Substitutions in a minibinder against an eCIS core domain-containing protein

The target was an eCIS core domain-containing protein from Sphingomonadales.

Target sequence: MSAHSNHMRSLTPGEIALCRGVFPDALPYEDVRLCDGPAVNDLAERAFHNRNTAITLRRTIYFRVRYCRDFAHAGDEARRLFLHEMTHVWQWRTLGVPRFLLRYGRELAGCRLDAAAMYRYEGDPRPFSRCRLEAQAEMVGDYQRPSLRPLIAPRLQGTGLYGL

Starting binder sequence: MDEDLDEVLRRAFRYLKRHGIPVDFDPDDFDFGGLSDEALESLLEYMFEVVRPEVEGEISPEDFERIREEMRFMLHEALRELREER

Predicted complex (target, then binder):
């Protein structure tokens, strides 16, 4: 079976409720799609070299691994991953396609495709809005871990994320 | 490397117009789903050329090409999604 619709689903009501507790903007939750599997073509595999656990393209999230049928009722690690990717949905919407791509391209080039550098936020003095896109998503996801909240909460002040 | 994203895009659209690609950039109401494939590729190449001098000498040509391929993939997939909404 090769049709995309066989592998895609909408957000569950619980997943929407979880996101409404995080994101300040009204996201088009009914249009978000989750896919159990990698993006559908060879170009995606060559471009990313199969290094991503998941990839978000505007409002479609492809989970290469760690897909859950309902992230709202999954463990903390699964919720962290889900909110990380939903942060990309928020970023794509907030920036729009061309601004997201320009910023993302600049950040990738600046990090020389080093994934650890792209995700790192600890020790970075920049305000949240100027952190790399992956670091932003990492912070939003990591806020699901109570042990990390004291570190992250000051970085989220004034963003509206998590009501902060 | 802190050049404003809107200014880069505005210059990219002026470049496209000078080269005969019929685009009109309105920062308040722009429809990227309506661009032709030719215009999209030209936009991508312009954006890529903005990035090049920022990283020249710090990244291998192979890694830079990988970034270019990733940006192209993301652009085309994002716009395929937008066009399906229309």
């Amino acid at each position: 079976m090769s049709a995309h619709s066989n592998h895609m689903r909408s957000l569950t009501p619980g997943e929407i409720a979880l996101c409404r507790g995080v994101f300040p903007d009204a996201l088009p939750y009914e249009d978000v799609r989750l896919c159990d599997g990698p993006a559908v073509n060879d170009l995606a595999e060559r471009a990313f070299h199969n290094r991503n656990t998941a990839i978000t393209l505007r409002r479609t999230i492809y989970f290469r691994v760690r897909y859950c049928r309902d992230f709202a009722h999954a463990g903390d690690e699964a919720r962290r991953l889900f909110l990380h990717e939903m942060t990309h949905v928020w970023q794509w919407r907030t920036l729009g396609v061309p601004r997201f791509l320009l910023r993302y391209g600049r950040e990738l080039a600046g990090c020389r495709l080093d994934a650890a550098a792209m995700y790192r936020y600890e020790g970075d003095p920049r305000p949240f809005s100027r952190c790399r896109l992956e670091a932003q998503a990492e912070m939003v996801g990591d806020y699901q871990r109570p042990s990390l909240r004291p570190l992250i909460a000051p970085r989220l002040q004034g963003t509206g994320l998590y009501g902060l | 490397m802190d050049e404003d994203l809107d200014e880069v895009l505005r210059r990219a659209f002026r470049y496209l117009k000078r080269h005969g690609i019929p685009v009109d950039f309105d920062p308040d109401d722009f429809d990227f789903g309506g661009l032709s494939d030719e215009a999209l590729e030209s936009l991508l190449e312009y954006m890529f050329e903005v990035v090049r001098p920022e990283v020249e000498g710090e990244i291998s040509p192979e890694d830079f090409e990988r970034i270019r391929e990733e940006m192209r993939f993301m652009l085309h997939e994002a716009l395929r999604e937008l066009r399906e909404e229309r």

All structures and binding outcomes described here were predicted by computation, and none came from an experiment.

1. The first variant was L9F + E81D. In the starting design, which served as the baseline, L9 of helix 1 lay against target P98 and R99. E81 of helix 3 formed salt bridges with target R58 and R59 and a hydrogen bond with T60. The pair was strongly disfavored by the calculation, and no reliable complex emerged. Phenylalanine may have crowded its site, or the shorter aspartate may have fallen short of its partners, but the two effects could not be separated.

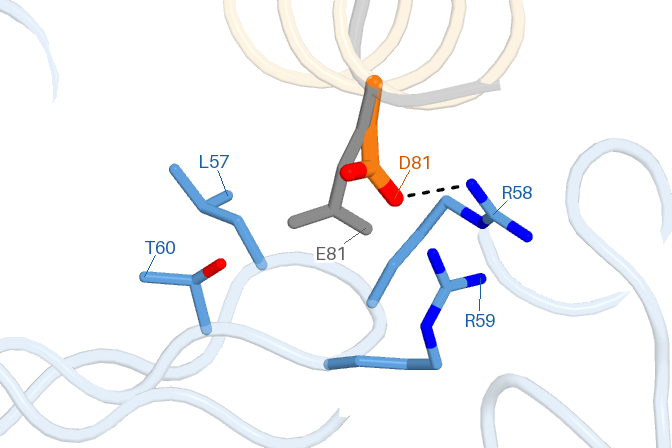
E81D beside target L57, R58, R59 and T60, with the old side chain gray, the new one orange and the target's residues blue. In every panel, a dashed line is a polar contact in that particular model; only those that persist from model to model count as bonds in the text.

2. L5V + D6L changed neighboring positions in helix 1, where L5 touched target L102 and R103 and D6 formed a salt bridge with target R99. This variant was expected to reduce affinity sharply. Its placement on the target was uncertain. Valine has less reach than leucine, and leucine cannot replace an acid in an ion pair, so either substitution could have contributed.

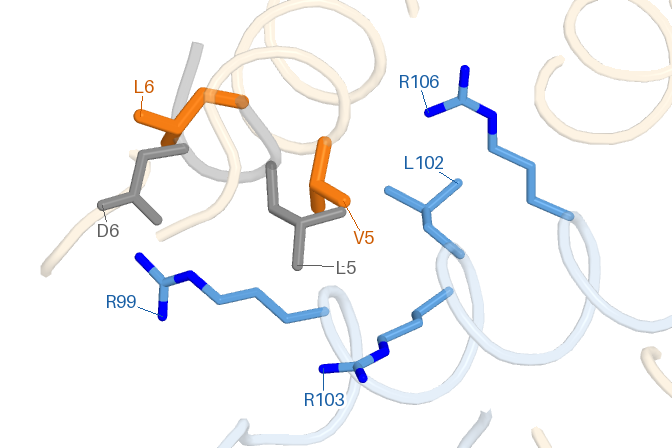
L5V + D6L with target R99, L102, R103 and R106.

3. M71F replaced a helix 3 methionine that rested on target L101 and G105. The calculation disfavored it heavily and gave no trustworthy binding arrangement. A glycine lets a partner come very close to the target helix, and flexible methionine probably fitted that tight space better than a rigid ring.

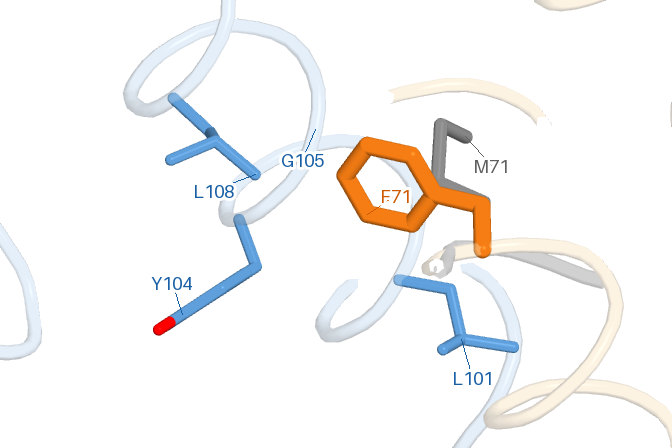
M71F with target L101, Y104, G105 and L108.

4. M1Y altered the binder's first residue, which had no lasting contact with the target. Predicted affinity was essentially unchanged, and the baseline was kept. The tyrosine only grazed target R130, and a ring on a presumably mobile chain end seemed to add little.

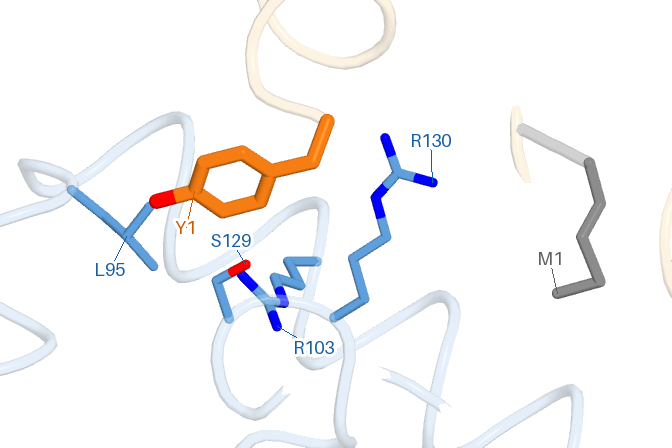
M1Y with target L95, R103, S129 and R130, the old binder overlaid on the new pose.

5. In helix 2, V51 sat against target R106, and V51W put the largest aromatic side chain in its place. A large reduction in affinity was expected. The complex could not be modelled with confidence. Tryptophan often stacks well against arginine, but here it probably needed more room than the site offered.

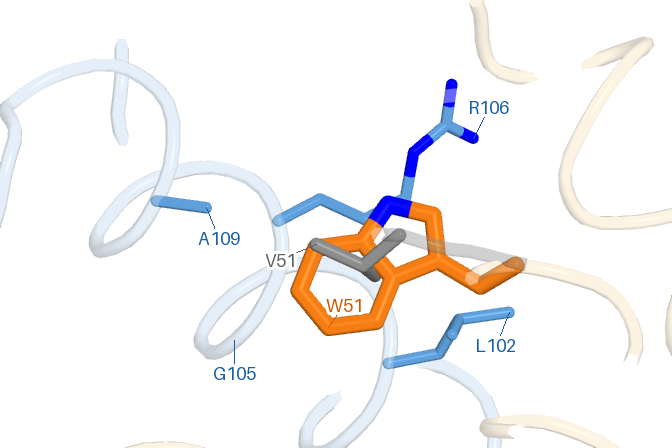
V51W with target L102, G105, R106 and A109.

6. E54M, also in helix 2, exchanged a glutamate that formed a salt bridge with target R106 for an uncharged side chain of similar length. It was strongly disfavored by the calculation, which found no dependable pose. Because this was a single substitution, it suggested that the negative charge near R106 mattered and that nonpolar contact could not stand in for it.

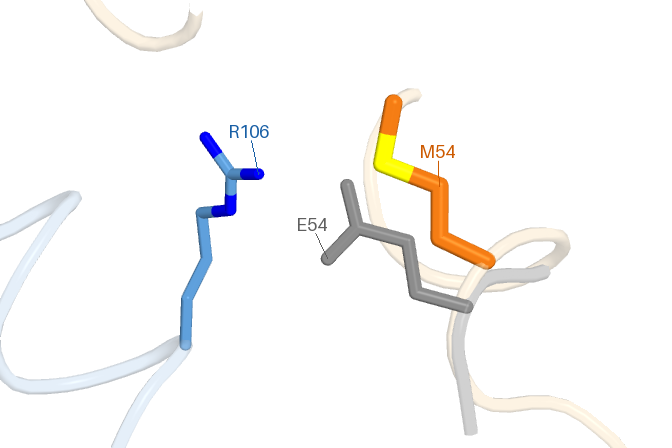
E54M with target R106.

7. F32W + F73E changed two phenylalanines. F32, in a binder loop, touched target P98, while F73 of helix 3 covered target A39, L43, A44, F48 and L57. Together the substitutions were expected to reduce affinity greatly, and no convincing complex was obtained. Burying a carboxylate against such a nonpolar patch would be costly, although the larger ring at position 32 could also have been responsible.

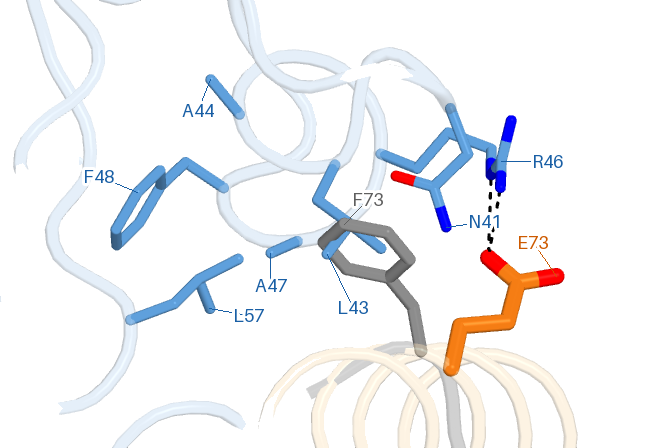
F73E with target N41, L43, A44, R46, A47, F48 and L57.

8. V51L returned to the helix 2 valine beside target R106. The calculation rated it about level with the baseline, and it was not adopted. Leucine kept the R106 contact and also reached target G105. Taken with V51W, this suggested room for a slightly larger aliphatic residue, though not for a bulky ring.

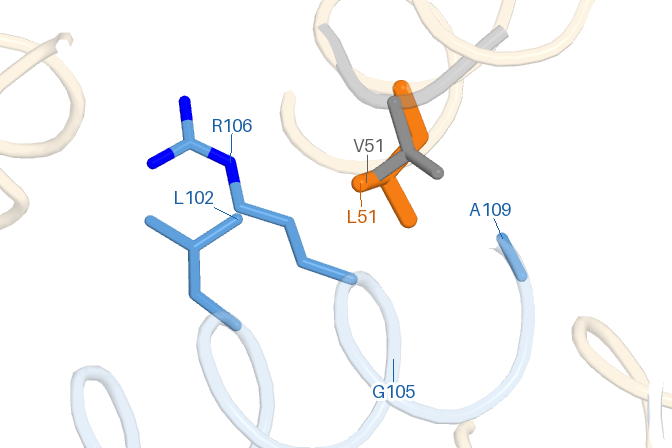
V51L with target L102, G105, R106 and A109.

9. D6E lengthened by one methylene the helix 1 acid that paired with target R99. This variant was heavily disfavored by the calculation, and its binding mode was left unresolved. Since the charge was preserved, the length or flexibility of the side chain may have mattered in this baseline, but no contacts were available to explain so large an effect.

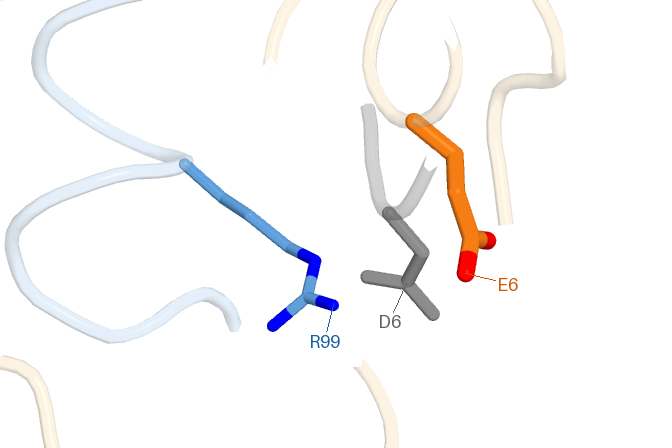
D6E with target R99.

10. R66W replaced a helix 3 arginine that hydrogen-bonded to target H49 and lay against both H49 and L113. Little change in affinity was expected, so the baseline stood. Tryptophan retained L113 and met target R46 in place of H49. Meanwhile, binder F73 lost touch with target A44 and F48, and binder M74 also left target F48. The gains and losses may have roughly cancelled.

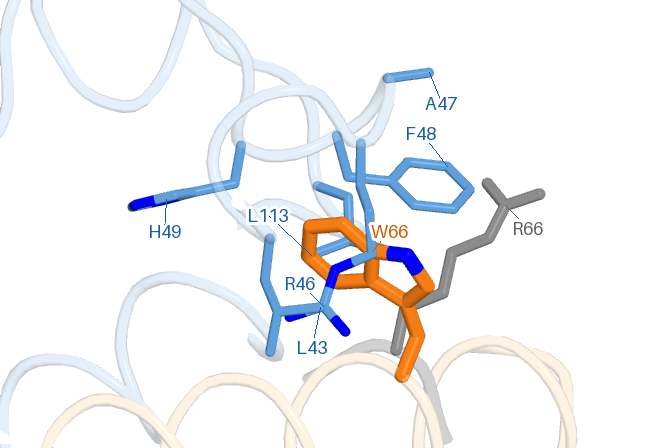
R66W with target L43, R46, A47, F48, H49 and L113.

11. V8I added a methyl group to a helix 1 residue that touched target L102. The substitution was favored by the calculation and entered the baseline. Isoleucine met the same leucine and found no new partner. It probably filled the space a little more completely while keeping the branched, nonpolar character of valine.

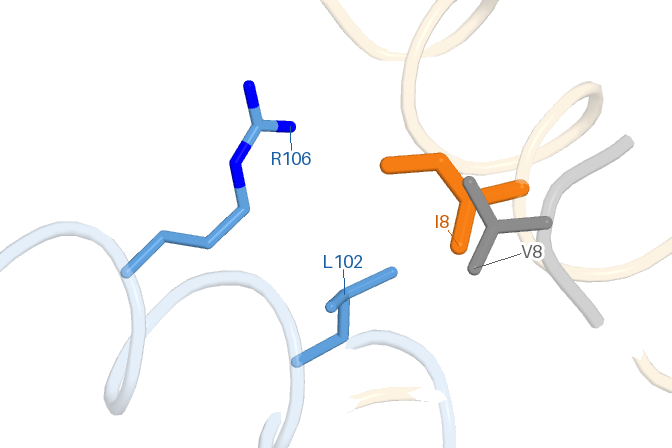
V8I with target L102 and R106.

12. E81Q turned a helix 3 acid into its amide. In the current baseline, E81 lay along target R58 and R59, with a salt bridge to R58 and a hydrogen bond to T60. The variant was expected to enhance affinity and was carried forward. Glutamine stayed against R58 and hydrogen-bonded both to it and to the backbone of target L57. An amide can donate as well as accept hydrogen bonds, and it is cheaper to bury than a charge, which may have outweighed the lost salt bridge.

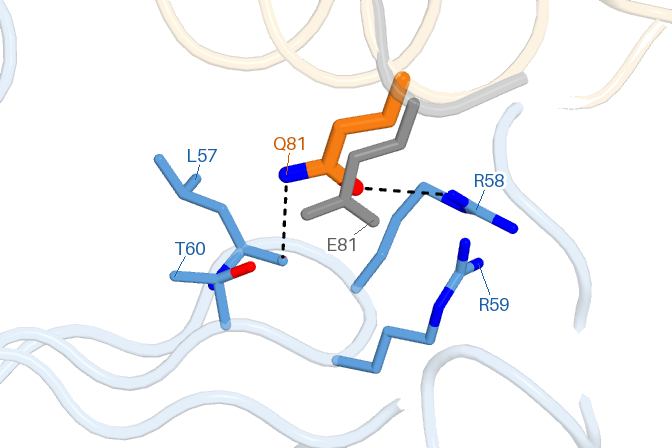
E81Q with target L57, R58, R59 and T60.

13. I67T + L75F changed two nonpolar residues of helix 3. I67 contacted target L108, A109 and L113, and L75 contacted target L101. The calculation disfavored the pair, and it was set aside. T67 gained a hydrogen bond to target R112 but gave up L113, while F75 remained on L101. Binder D28 gained a salt bridge to target R99, but binder F32, A78 and Q81 no longer nestled against target P98, V97 and R58, respectively. The new polar contacts apparently did not repay the looser fit, though neither substitution was tested alone.

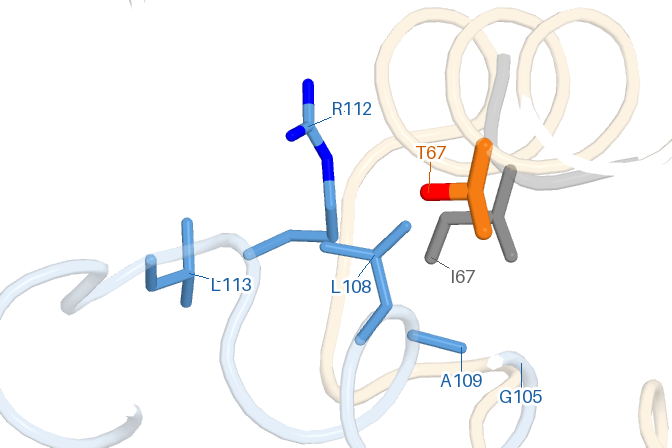
I67T with target G105, L108, A109, R112 and L113.

14. M47V shortened a helix 2 side chain that leaned on target L102 in this baseline. It was neither favored nor disfavored by the calculation, and methionine was retained. Valine still reached L102, suggesting that a smaller nonpolar residue could supply this contact.

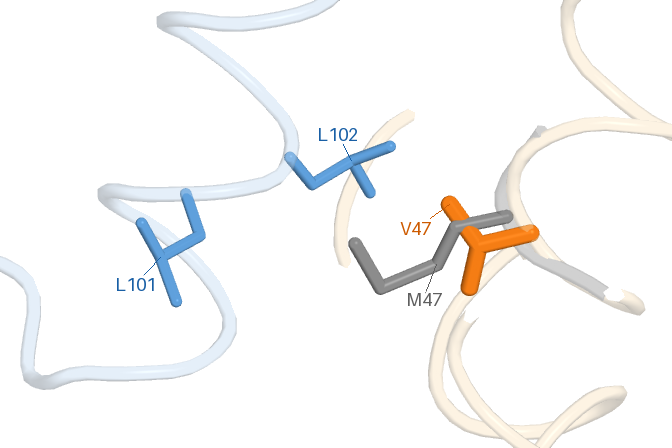
M47V with target L101 and L102.

15. E3L + L82M combined substitutions at opposite ends of the binder. E3, in the N-terminal loop, had no persistent target partner, and L82 of helix 3 touched target R58. An enhancement of affinity was expected, and both substitutions joined the baseline. The backbone of L3 hydrogen-bonded to target R106, and M82 stayed on R58. Binder L43 and M47 gained contact with target P98, and binder L44 with target L101. In exchange, binder L9 left target P98 and L102, and binder F32 left target V97. The interface seemed to have settled differently, and the benefit could not be assigned to either substitution.

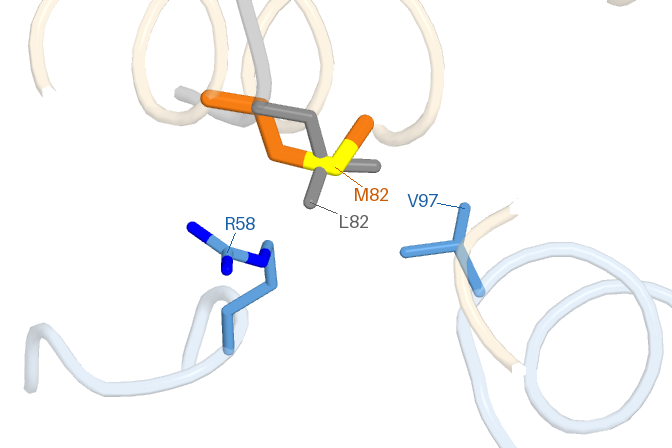
L82M with target R58 and V97.

16. D2R reversed the charge of an N-terminal loop residue that made no consistent contact with the target. The calculation favored it, and it became part of the baseline. R2 lay near target R106, where like charges would ordinarily repel. Binder L43 lost contact with target P98, binder F48 with target L101, and binder V51 with target L102. These contacts did not explain the improvement.

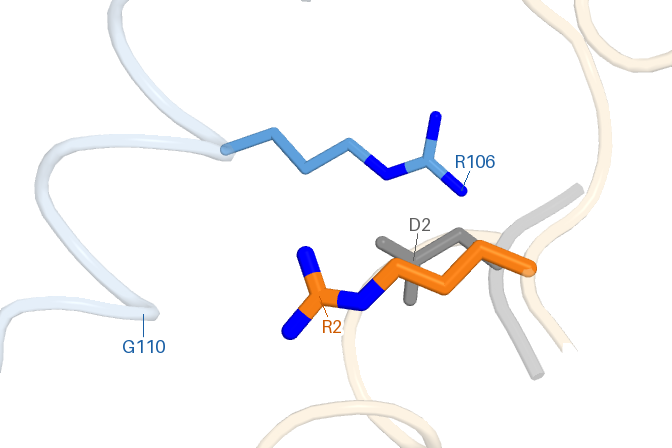
D2R with target R106 and G110.

17. E70L + E77A removed two acids from helix 3. In this baseline, E70 rested on target F48, and E77 only brushed target N41 and L57. The variant was expected to reduce affinity and was not kept. L70 touched target A47 and F48, and A77 touched target L57. Binder M74 gained target L57 and Y104, while binder M47 lost target P98. Binder Q81 traded its close fit against target L57 for a hydrogen bond to that residue's backbone. Despite the added nonpolar contact, losing the acids may have been costly against an arginine-rich target.

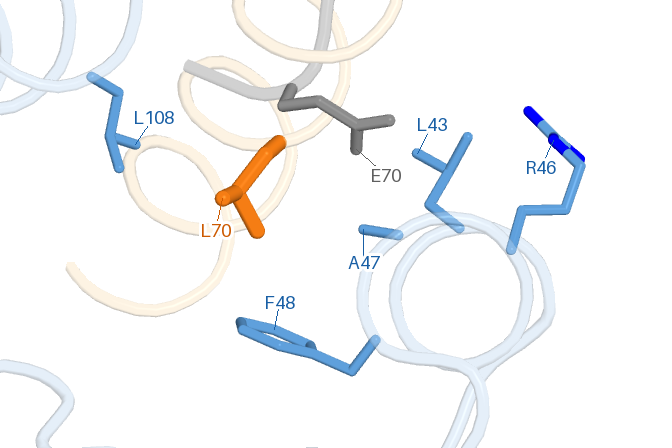
E70L with target L43, R46, A47, F48 and L108.

18. D6E + E70L revisited the helix 1 aspartate paired with target R99 and the helix 3 glutamate on target F48. This combination was disfavored by the calculation, leaving the baseline in place. E6 kept the salt bridge and lay along R99, so glutamate could reach that partner in this setting. L70 met target L43, A44 and F48. Binder D28 also paired with R99, and binder F73 and M74 reached target L57. However, binder L44, M47 and F48 lost target L101, P98 and L102, respectively. Helix 2 may have been eased away from the target, although the responsible substitution was not isolated.

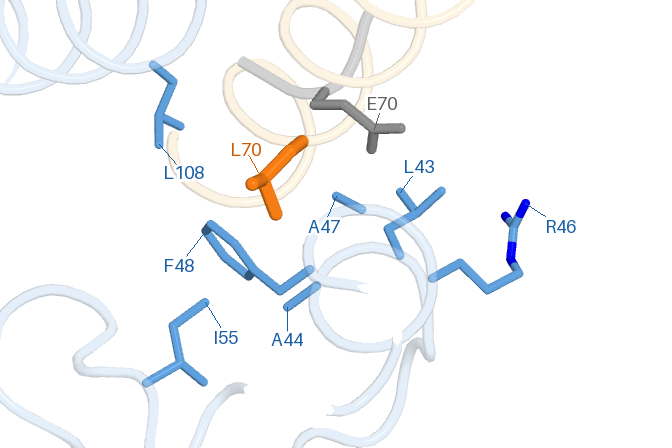
E70L with target L43, A44, R46, A47, F48, I55 and L108.

The best design was the baseline established by variant 16, carrying D2R + E3L + V8I + E81Q + L82M. It was strongly favored over the starting design by the calculation, and its interface was predicted with confidence.

Final binder sequence: MRLDLDEILRRAFRYLKRHGIPVDFDPDDFDFGGLSDEALESLLEYMFEVVRPEVEGEISPEDFERIREEMRFMLHEALRQMREER

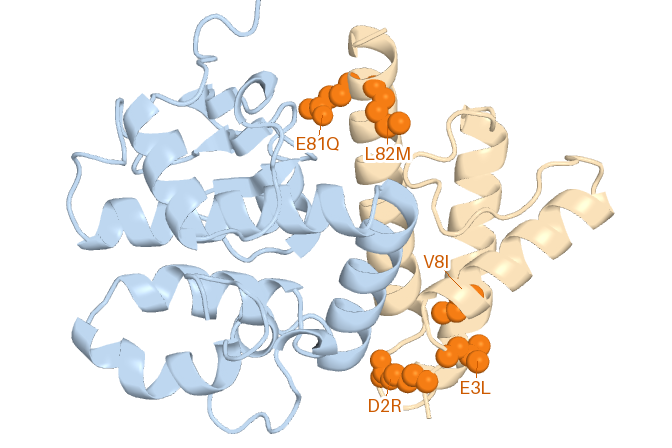
The whole final complex, with the target pale blue, the binder pale orange and the side chains that differ from the start as orange spheres.

Overall, the predictions favored a close nonpolar fit along the target helix running from V97 to A109. Binder L5, I8, F32, L44, M47, F48, V51, I67, M71 and L75 supplied much of this surface, while binder F73 and M74 covered the neighboring patch around target L43. Modest aliphatic changes were favored at position 8 and tolerated at 47 and 51. Aromatic replacements at 51 and 71, near target G105, were strongly disfavored, as was the variant that put a charge at 73.

Around this core, the predictions favored keeping acids that faced target arginines: D6 at R99, preferably as aspartate, and E54 at R106. Binder E85 paired with target R58 and R59 but was never varied. Position 81 was better served by neutral glutamine, so a salt bridge was not always the preferred contact. Both variants with leucine at 70 were disfavored, though each carried a second substitution, and extra bulk at 1 or 66 brought no predicted gain. The calculation also favored R2, and L3 together with M82, but the reasons were too uncertain to support a general rule.